Substitutions in a minibinder against a HEPN domain-containing protein

The target is a HEPN domain-containing protein from Candidatus Woesearchaeota archaeon.

Target sequence: MKCFMEKHHFEQAKLWLEGAKYIASCATEDNNKYAVAVAMAVHSIIKANDTLTYKYLQEVAKRHDEAPKLFEEAIKRHGLDGKSSYKHIIYEAIGNKAKAEYRGAFFSKNDFESIRRNAEKFIKMIEELV

Starting binder sequence: ERKLTPAEQEQVRRDILELAEEVKAEYRRETGLSVDEARYRAEVDKLIEITIKFNDPARVMRQVLRVFEDDPNADLIVAIAGRAYFKAARRAAQ

Modelled complex:
């Protein structure tokens, strides 16, 4: 049961990032498609974090703004201090999600590529621990 | 915003139904988890409605994020929507 829930969260993270890449590459009439792609990449980071916190704490953040605190708790309680610097990726993701949800906030291709790279780094880090 | 012809709408429906089965099978293979079939069919039907109505991949996905935000199968629906775009684009390029 615990193994299935952990893998469930990790597969969700990968599916969200796959979707973000599809939107980033699509031909569309939407003049701010990268806002959509960014929101999806942020979801991938949150689901990857849920993988970690479920594995080590048997809980996931109830609100996205709680995700960095749960990350730190998992790191501290389980001797993963070498991964502490990855917390900044979660904070940056939450900030970008807020911007993406505002109508009129524009995201460029470069903005998306930065977040995509961070999502891939974070997911790779989680994959090493699960 | 060009409306889809009935033939185009039927092609969208077929593509999404086929992808829904593929994504479901992949999810089961990777996780060992099954979906609630009645709920999944309803979610897929809603995606078909959205795809036909908005007829644009980014507009469709924006709507998917709003409609499925709290849905337990949101990640599967997102994957279907993204893959449906590429399948349609490949067909149009022929």
């Amino acid at each position: 049961m615990k193994c299935f829930m952990e893998k469930h969260h990790f597969e969700q993270a990968k599916l969200w990032l796959e979707g973000a890449k599809y939107i980033a590459s699509c031909a569309t009439e939407d003049n701010n498609k990268y806002a959509v792609a960014v929101a999806m990449a942020v979801h991938s980071i949150i689901k990857a974090n849920d993988t970690l916190t479920y594995k080590y704490l048997q809980e996931v953040a109830k609100r996205h703004d709680e995700a960095p605190k749960l990350f730190e708790e998992a790191i501290k309680r389980h001797g993963l201090d070498g991964k502490s610097s990855y917390k900044h990726i979660i904070y940056e993701a939450i900030g970008n999600k807020a911007k993406a949800e505002y109508r009129g906030a524009f995201f460029s291709k470069n903005d998306f590529e930065s977040i995509r790279r961070n999502a891939e780094k974070f997911i790779k880090m989680i994959e090493e621990l699960v | 915003e060009r409306k889809l012809t009935p033939a185009e709408q039927e092609q969208v429906r077929r593509d999404i139904l086929e992808l829904a089965e593929e994504v479901k099978a992949e999810y089961r293979r990777e996780t060992g988890l099954s979906v609630d079939e009645a709920r999944y069919r309803a979610e897929v039907d809603k995606l078909i409605e959205i795809t036909i109505k908005f007829n644009d991949p980014a507009r469709v996905m924006r709507q998917v994020l709003r409609v499925f935000e709290d849905d337990p199968n949101a990640d599967l629906i997102v994957a279907i929507a993204g893959r449906a775009y590429f399948k349609a684009a490949r067909r149009a390029a022929q």

All structures and binding effects here are model predictions, so experiments could tell a different story.

1. Arg62→Lys in the binder is predicted to be damaging relative to the starting design, the current lead. Arg62, on helix 3, forms a salt bridge with target Asp30 and rests against target Val36. Lysine keeps the charge, yet the mutant cannot be placed reliably on the target, which suggests that arginine's reach or its broad guanidinium group matters too.

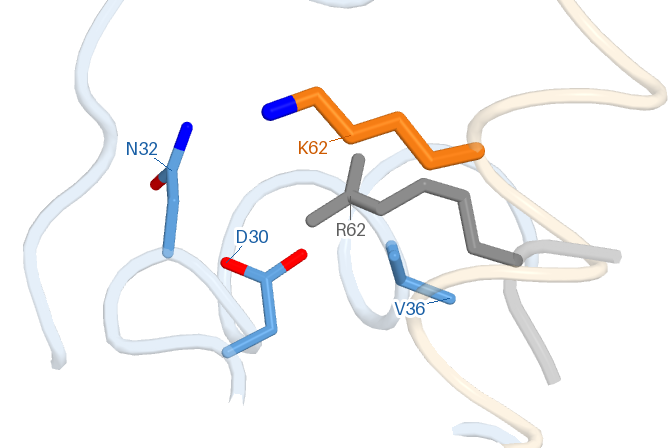
Arg62→Lys near target Asp30, Asn32 and Val36, with the old side chain gray, the new one orange and target residues blue. Dashes in these pictures mark polar contacts in a single prediction; the text counts only contacts that most of the models share.

2. Asp75→Leu, on binder helix 4, is predicted to destabilize the complex. The aspartate lies against target Gln12 and Trp16. Leucine might seem a natural partner for tryptophan, but no dependable bound structure emerges for it. This spot may need a side chain that can accept hydrogen bonds.

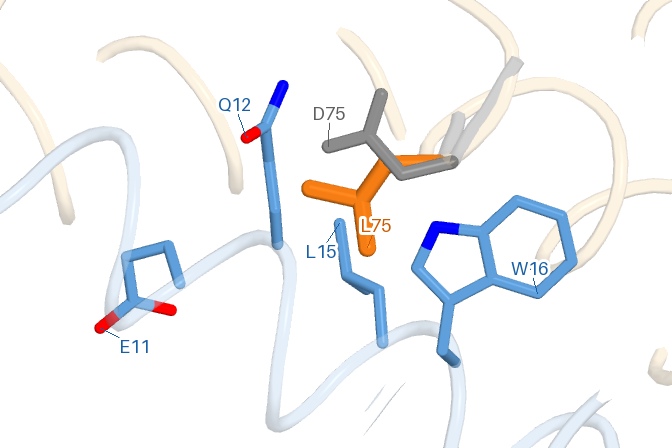
Asp75→Leu overlaid on the earlier design's pose, with target Glu11, Gln12, Leu15 and Trp16.

3. The helix 3 substitution Ala58→Met is predicted to be damaging. The binder's alanine tucks in among target Thr28, Asp30 and Lys33, whereas the mutant's position on the target is uncertain. A space that suits a methyl group probably cannot take methionine's long side chain.

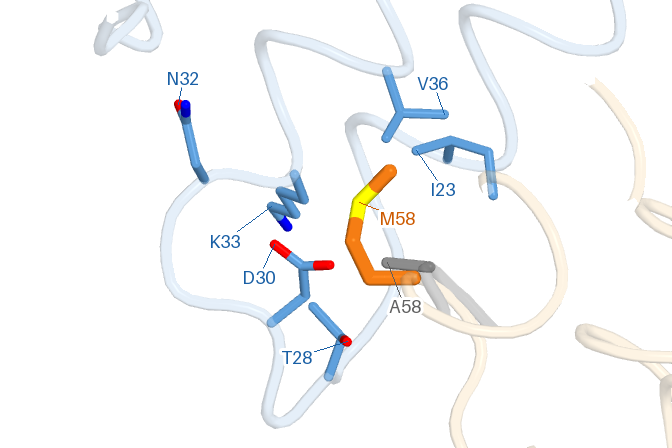
Ala58→Met superimposed on the earlier pose, among target residues including Thr28, Asp30 and Lys33.

4. With Arg83→Asp on binder helix 4, the prediction is a destabilized complex. Arg83 has no consistent contact with the target, and the mutant gives no trustworthy bound model, so the contacts do not explain this result. The charge reversal could act at a distance or on the binder's own helix.

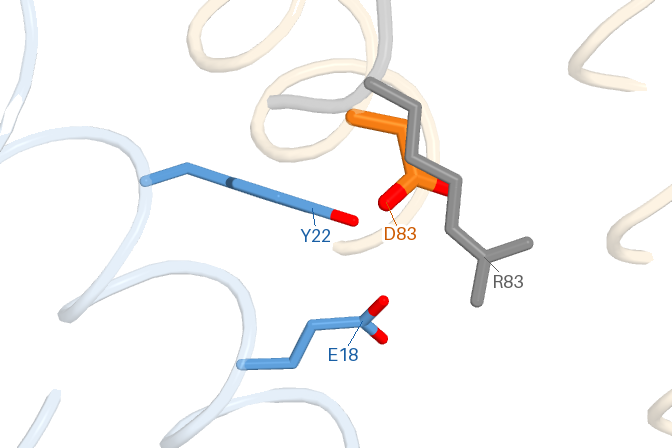
Arg83→Asp laid onto the earlier pose, with target Glu18 and Tyr22.

5. Pro57→Leu is predicted to destabilize the complex. Pro57 sits at the beginning of binder helix 3 and touches target Cys26; where leucine would sit is unresolved. Proline often suits the first turn of a helix, and its compact, rigid ring may help present this end to the target's loop.

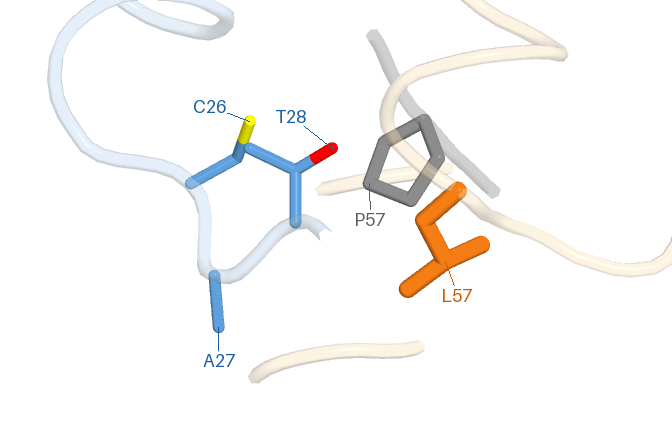
Pro57→Leu overlaid on the earlier pose, beside target Cys26, Ala27 and Thr28.

6. Reversing a binder charge with Arg62→Glu is predicted to be damaging. The mutant has no well-defined binding mode, and glutamate cannot replace arginine's salt bridge to target Asp30. Repulsion between the two acids may contribute, although the lysine mutant suggests that charge is only part of the requirement.

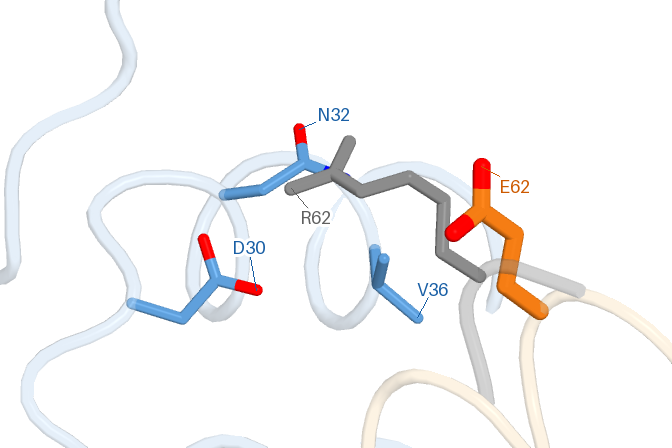
Arg62→Glu with target Asp30, Asn32 and Val36.

7. The double mutant Arg62→Tyr/Tyr85→Val is predicted to destabilize the complex. In the current lead, Arg62 pairs with target Asp30, and Tyr85 on helix 4 leans on target Cys26. Neither new side chain can be located with confidence. Losing the arginine is a plausible cause, but the two effects cannot be separated.

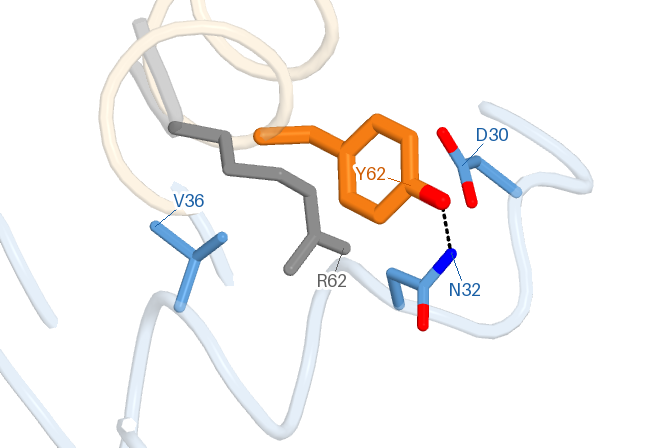
The Arg62→Tyr substitution beside target Asp30, Asn32 and Val36.

8. Asp56→Tyr, in the binder loop before helix 3, is predicted to be damaging. Asp56 hydrogen-bonds to target Thr28 and the backbone of target Glu29, while sitting near that glutamate's negative charge. Tyrosine removes the like-charge pairing but leaves the binding geometry uncertain. The short side chain's hydrogen bonds are probably worth more than the repulsion costs.

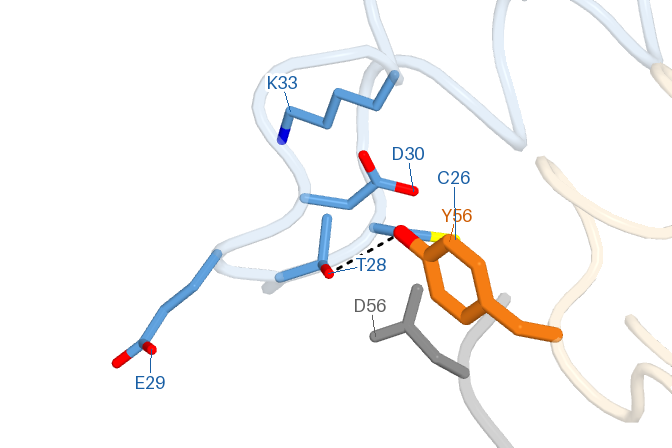
Asp56→Tyr with target residues including Thr28, Glu29 and Asp30.

9. For Ala58→Tyr, the predicted effect is destabilizing. The mutant yields no reliable arrangement to replace alanine's fit against target Thr28, Asp30 and Lys33. As with methionine, crowding is the simplest inference, and the starting design remains the current lead.

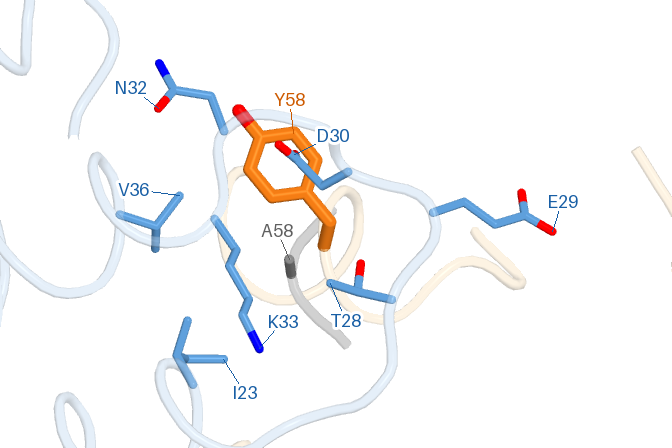
Ala58→Tyr superimposed on the earlier pose, with target residues including Ile23, Thr28, Asp30 and Lys33.

10. Glu1→Ser/Ala74→His is predicted to be advantageous, and this mutant becomes the current lead. At the binder's N-terminus, Glu1 sits near the like-charged target Glu29, whereas Ser1 hydrogen-bonds to that residue through its own backbone. On helix 4, Ala74 only grazes target Trp16, while the larger histidine settles against it. Less repulsion and better ring contact could both help, but neither substitution is tested alone.

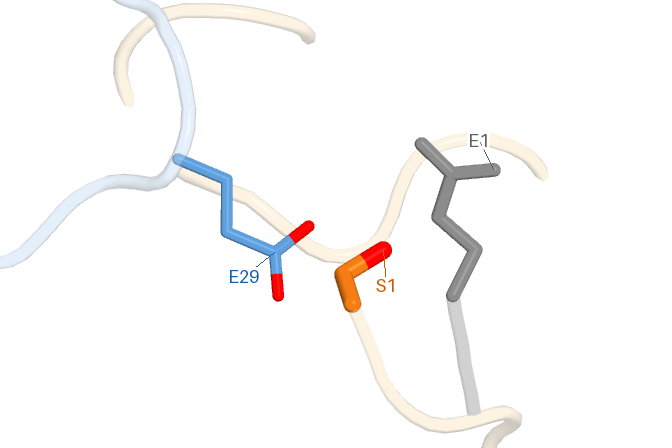
The Glu1→Ser substitution next to target Glu29.

11. Ala58→Ile is predicted to be severely damaging against the new lead. Alanine's close fit with target Thr28, Asp30 and Lys33 gives way to a complex that cannot be modelled confidently. Methionine, tyrosine and isoleucine differ in shape but are all larger than alanine, which points to a size limit.

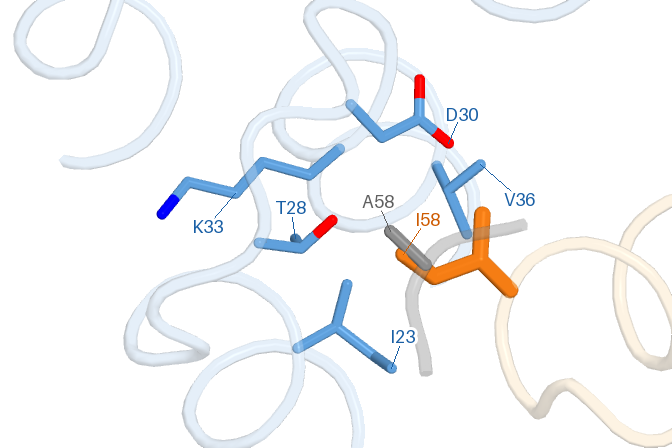
Ala58→Ile among target Ile23, Thr28, Asp30, Lys33 and Val36.

12. Together, Glu30→Tyr/Asp56→Thr are predicted to destabilize the complex strongly. Binder Glu30, on helix 1, touches target Phe4 in the current lead, and binder Asp56 hydrogen-bonds to target Thr28 and the Glu29 backbone. The mutant's contacts are too uncertain to read. Losing Asp56 is a reasonable suspect given mutant 8, though Tyr30 may share the blame.

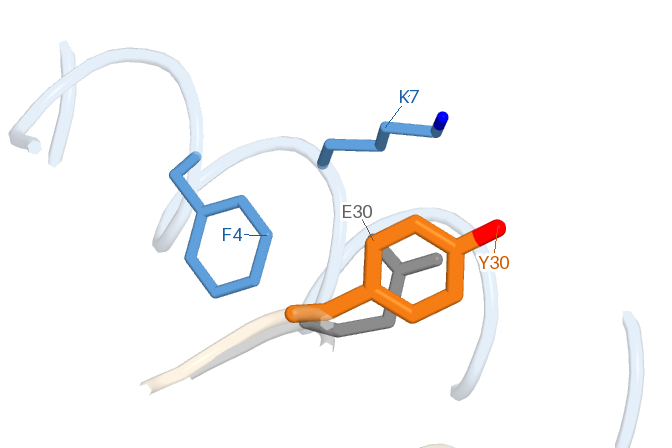
Glu30→Tyr laid onto the earlier pose, with target Phe4 and Lys7.

13. Arg62→Thr is predicted to be highly damaging. In the current lead, this arginine hydrogen-bonds to the backbone of target Asn32 in addition to its Asp30 salt bridge and Val36 contact. No convincing bound structure appears with threonine. Every replacement tried here lacks the long, guanidinium-tipped side chain that presumably lets arginine make these interactions at once.

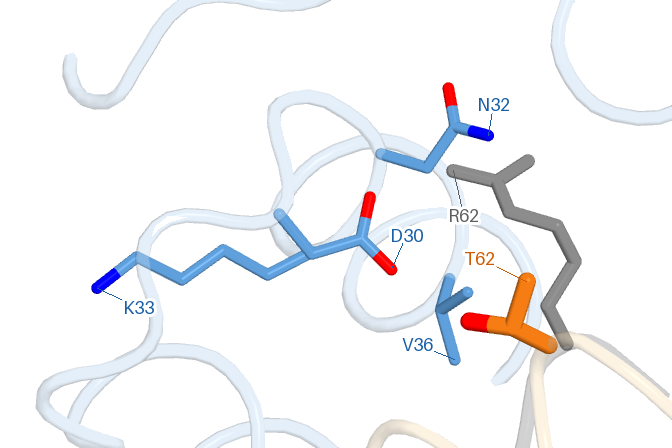
Arg62→Thr with target Asp30, Asn32, Lys33 and Val36.

14. Val78→Ala, on binder helix 4, is predicted to stabilize the complex greatly and is carried into the current lead. Both valine and alanine contact target Trp16, and in the mutant binder Asp75 also reaches target Lys47. The smaller side chain may let the helix sit more comfortably against the bulky indole. Alanine also favors helical structure more than β-branched valine does.

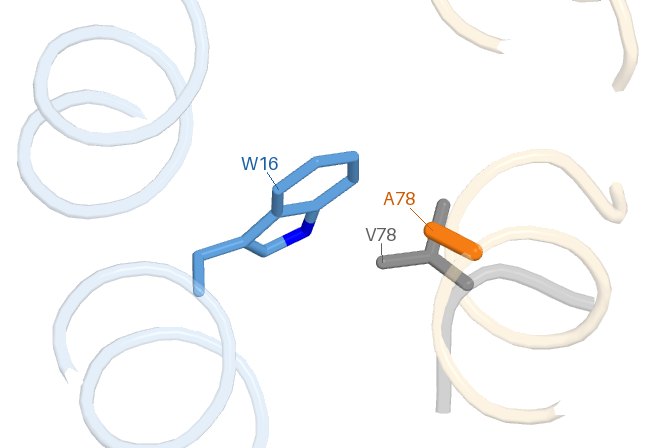
Val78→Ala against target Trp16.

15. Pro57→Thr is predicted to destabilize the complex sharply. Threonine contacts target Tyr22 and Ile23 instead of Cys26, and other contacts shift. Binder Glu30, Ala58 and Met61 pick up target Phe4, Ile23 and Trp16, respectively. Meanwhile, target His8 loses its packing with binder Tyr27 and Thr31 and its hydrogen bond from Glu30. Taken with the leucine mutant, this suggests that proline helps set how the whole binder sits.

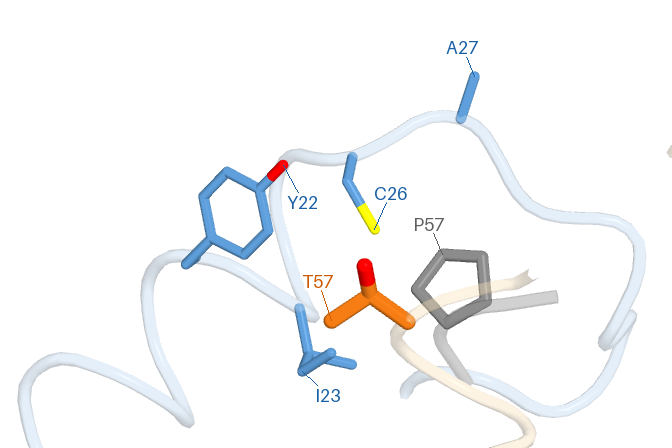
Pro57→Thr near target Tyr22, Ile23, Cys26 and Ala27.

16. At the binder's N-terminus, Ser1→Gln is predicted to be damaging, so serine stays. Both residues make the same hydrogen bond from their backbone to target Glu29, leaving the difference unexplained by the contacts. Since glutamine is also neutral, avoiding negative charge is apparently not all that matters here.

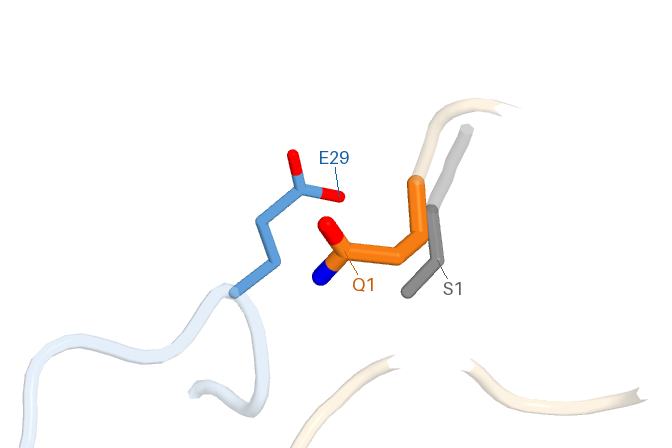
Ser1→Gln beside target Glu29.

17. Gly82→Ile, on binder helix 4, is predicted to be advantageous and joins the current lead. Glycine makes no lasting target contact, while isoleucine nestles against target Leu15, Trp16, Gly19 and Met40. It likely fills a vacant hydrophobic hollow, where Gly19's lack of a side chain leaves room. Binder Glu30, Pro57 and Arg83 also gain packing against target His8, Tyr22 and Leu15, respectively, although binder Met61 loses touch with target Val36.

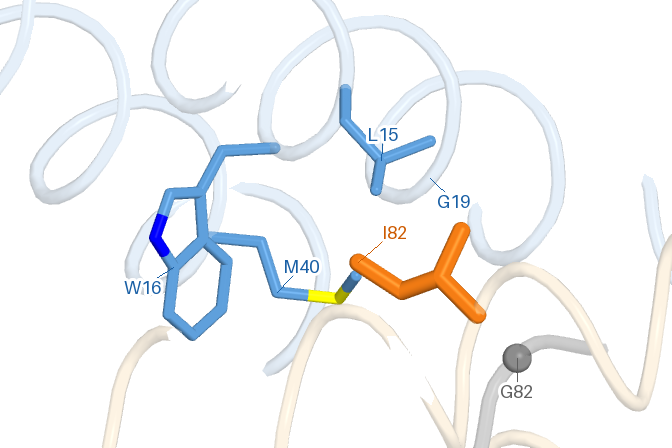
Gly82→Ile among target Leu15, Trp16, Gly19 and Met40.

18. Glu30→Asp is predicted to be tolerated, with essentially no change, and the current lead keeps glutamate. Binder Glu30 makes a backbone-to-backbone hydrogen bond with target Phe4, and both touches and hydrogen-bonds to target His8. Aspartate still touches His8 but loses the hydrogen bond to it, and its backbone pairs with target Met5 instead. This part of the interface seems to accommodate either acid.

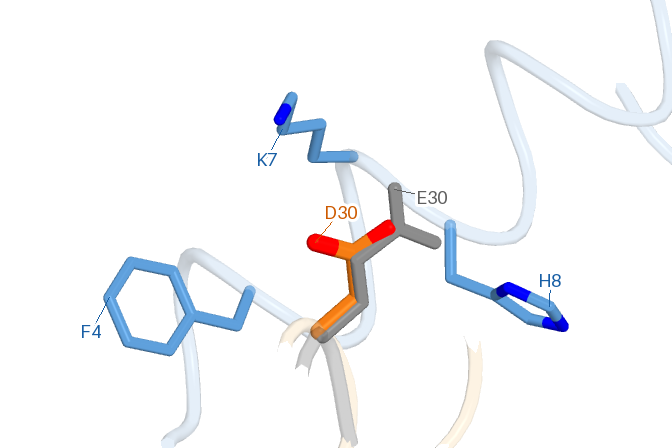
Glu30→Asp with target Phe4, Lys7 and His8.

The best design overall is mutant 17, which carries Glu1→Ser/Ala74→His/Val78→Ala/Gly82→Ile. Its interface is modelled with confidence, and its complex is predicted to be far more stable than the starting one.

Final binder sequence: SRKLTPAEQEQVRRDILELAEEVKAEYRRETGLSVDEARYRAEVDKLIEITIKFNDPARVMRQVLRVFEDDPNHDLIAAIAIRAYFKAARRAAQ

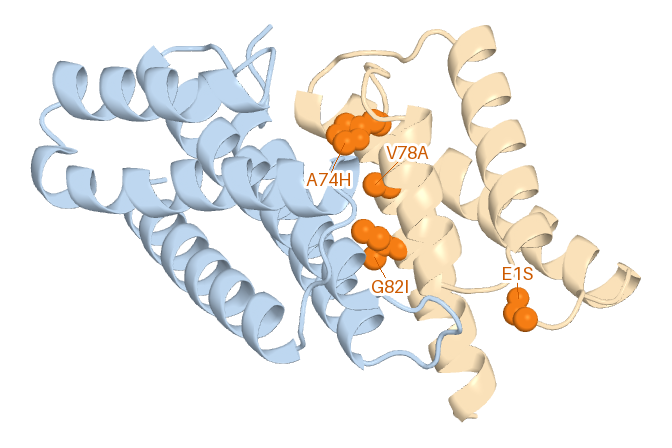
The whole final complex, with the target pale blue, the binder pale orange and side chains that differ from the start as orange spheres.

The predictions favor a binder whose helix 4 matches the contours around target Trp16: a small alanine at position 78 against the indole, and a larger hydrophobic isoleucine at 82 beside target Leu15, Gly19 and Met40. They prefer aspartate to leucine at 75, which in the final model hydrogen-bonds to target Trp16 and forms a salt bridge with target Lys47. Binder Met61, Leu65, Tyr85 and Phe86 extend the nonpolar contact, though none is tested alone. Ser1 and His74 are favored as a pair, but His74 is not a clear contact in the final model.

Along the target stretch from Cys26 to Lys33, the predictions favor a short hydrogen-bond acceptor in binder Asp56, a rigid ring in Pro57, a tiny side chain in Ala58, and Arg62 reaching target Asp30. On helix 1, binder Tyr27, Thr31 and either acid at position 30 meet target His8. The changes to avoid are added bulk at binder positions 58 or 78, glutamine in place of Ser1, a negative charge at 83, and replacement of Asp56, Pro57 or Arg62, even by something as similar as lysine is to arginine.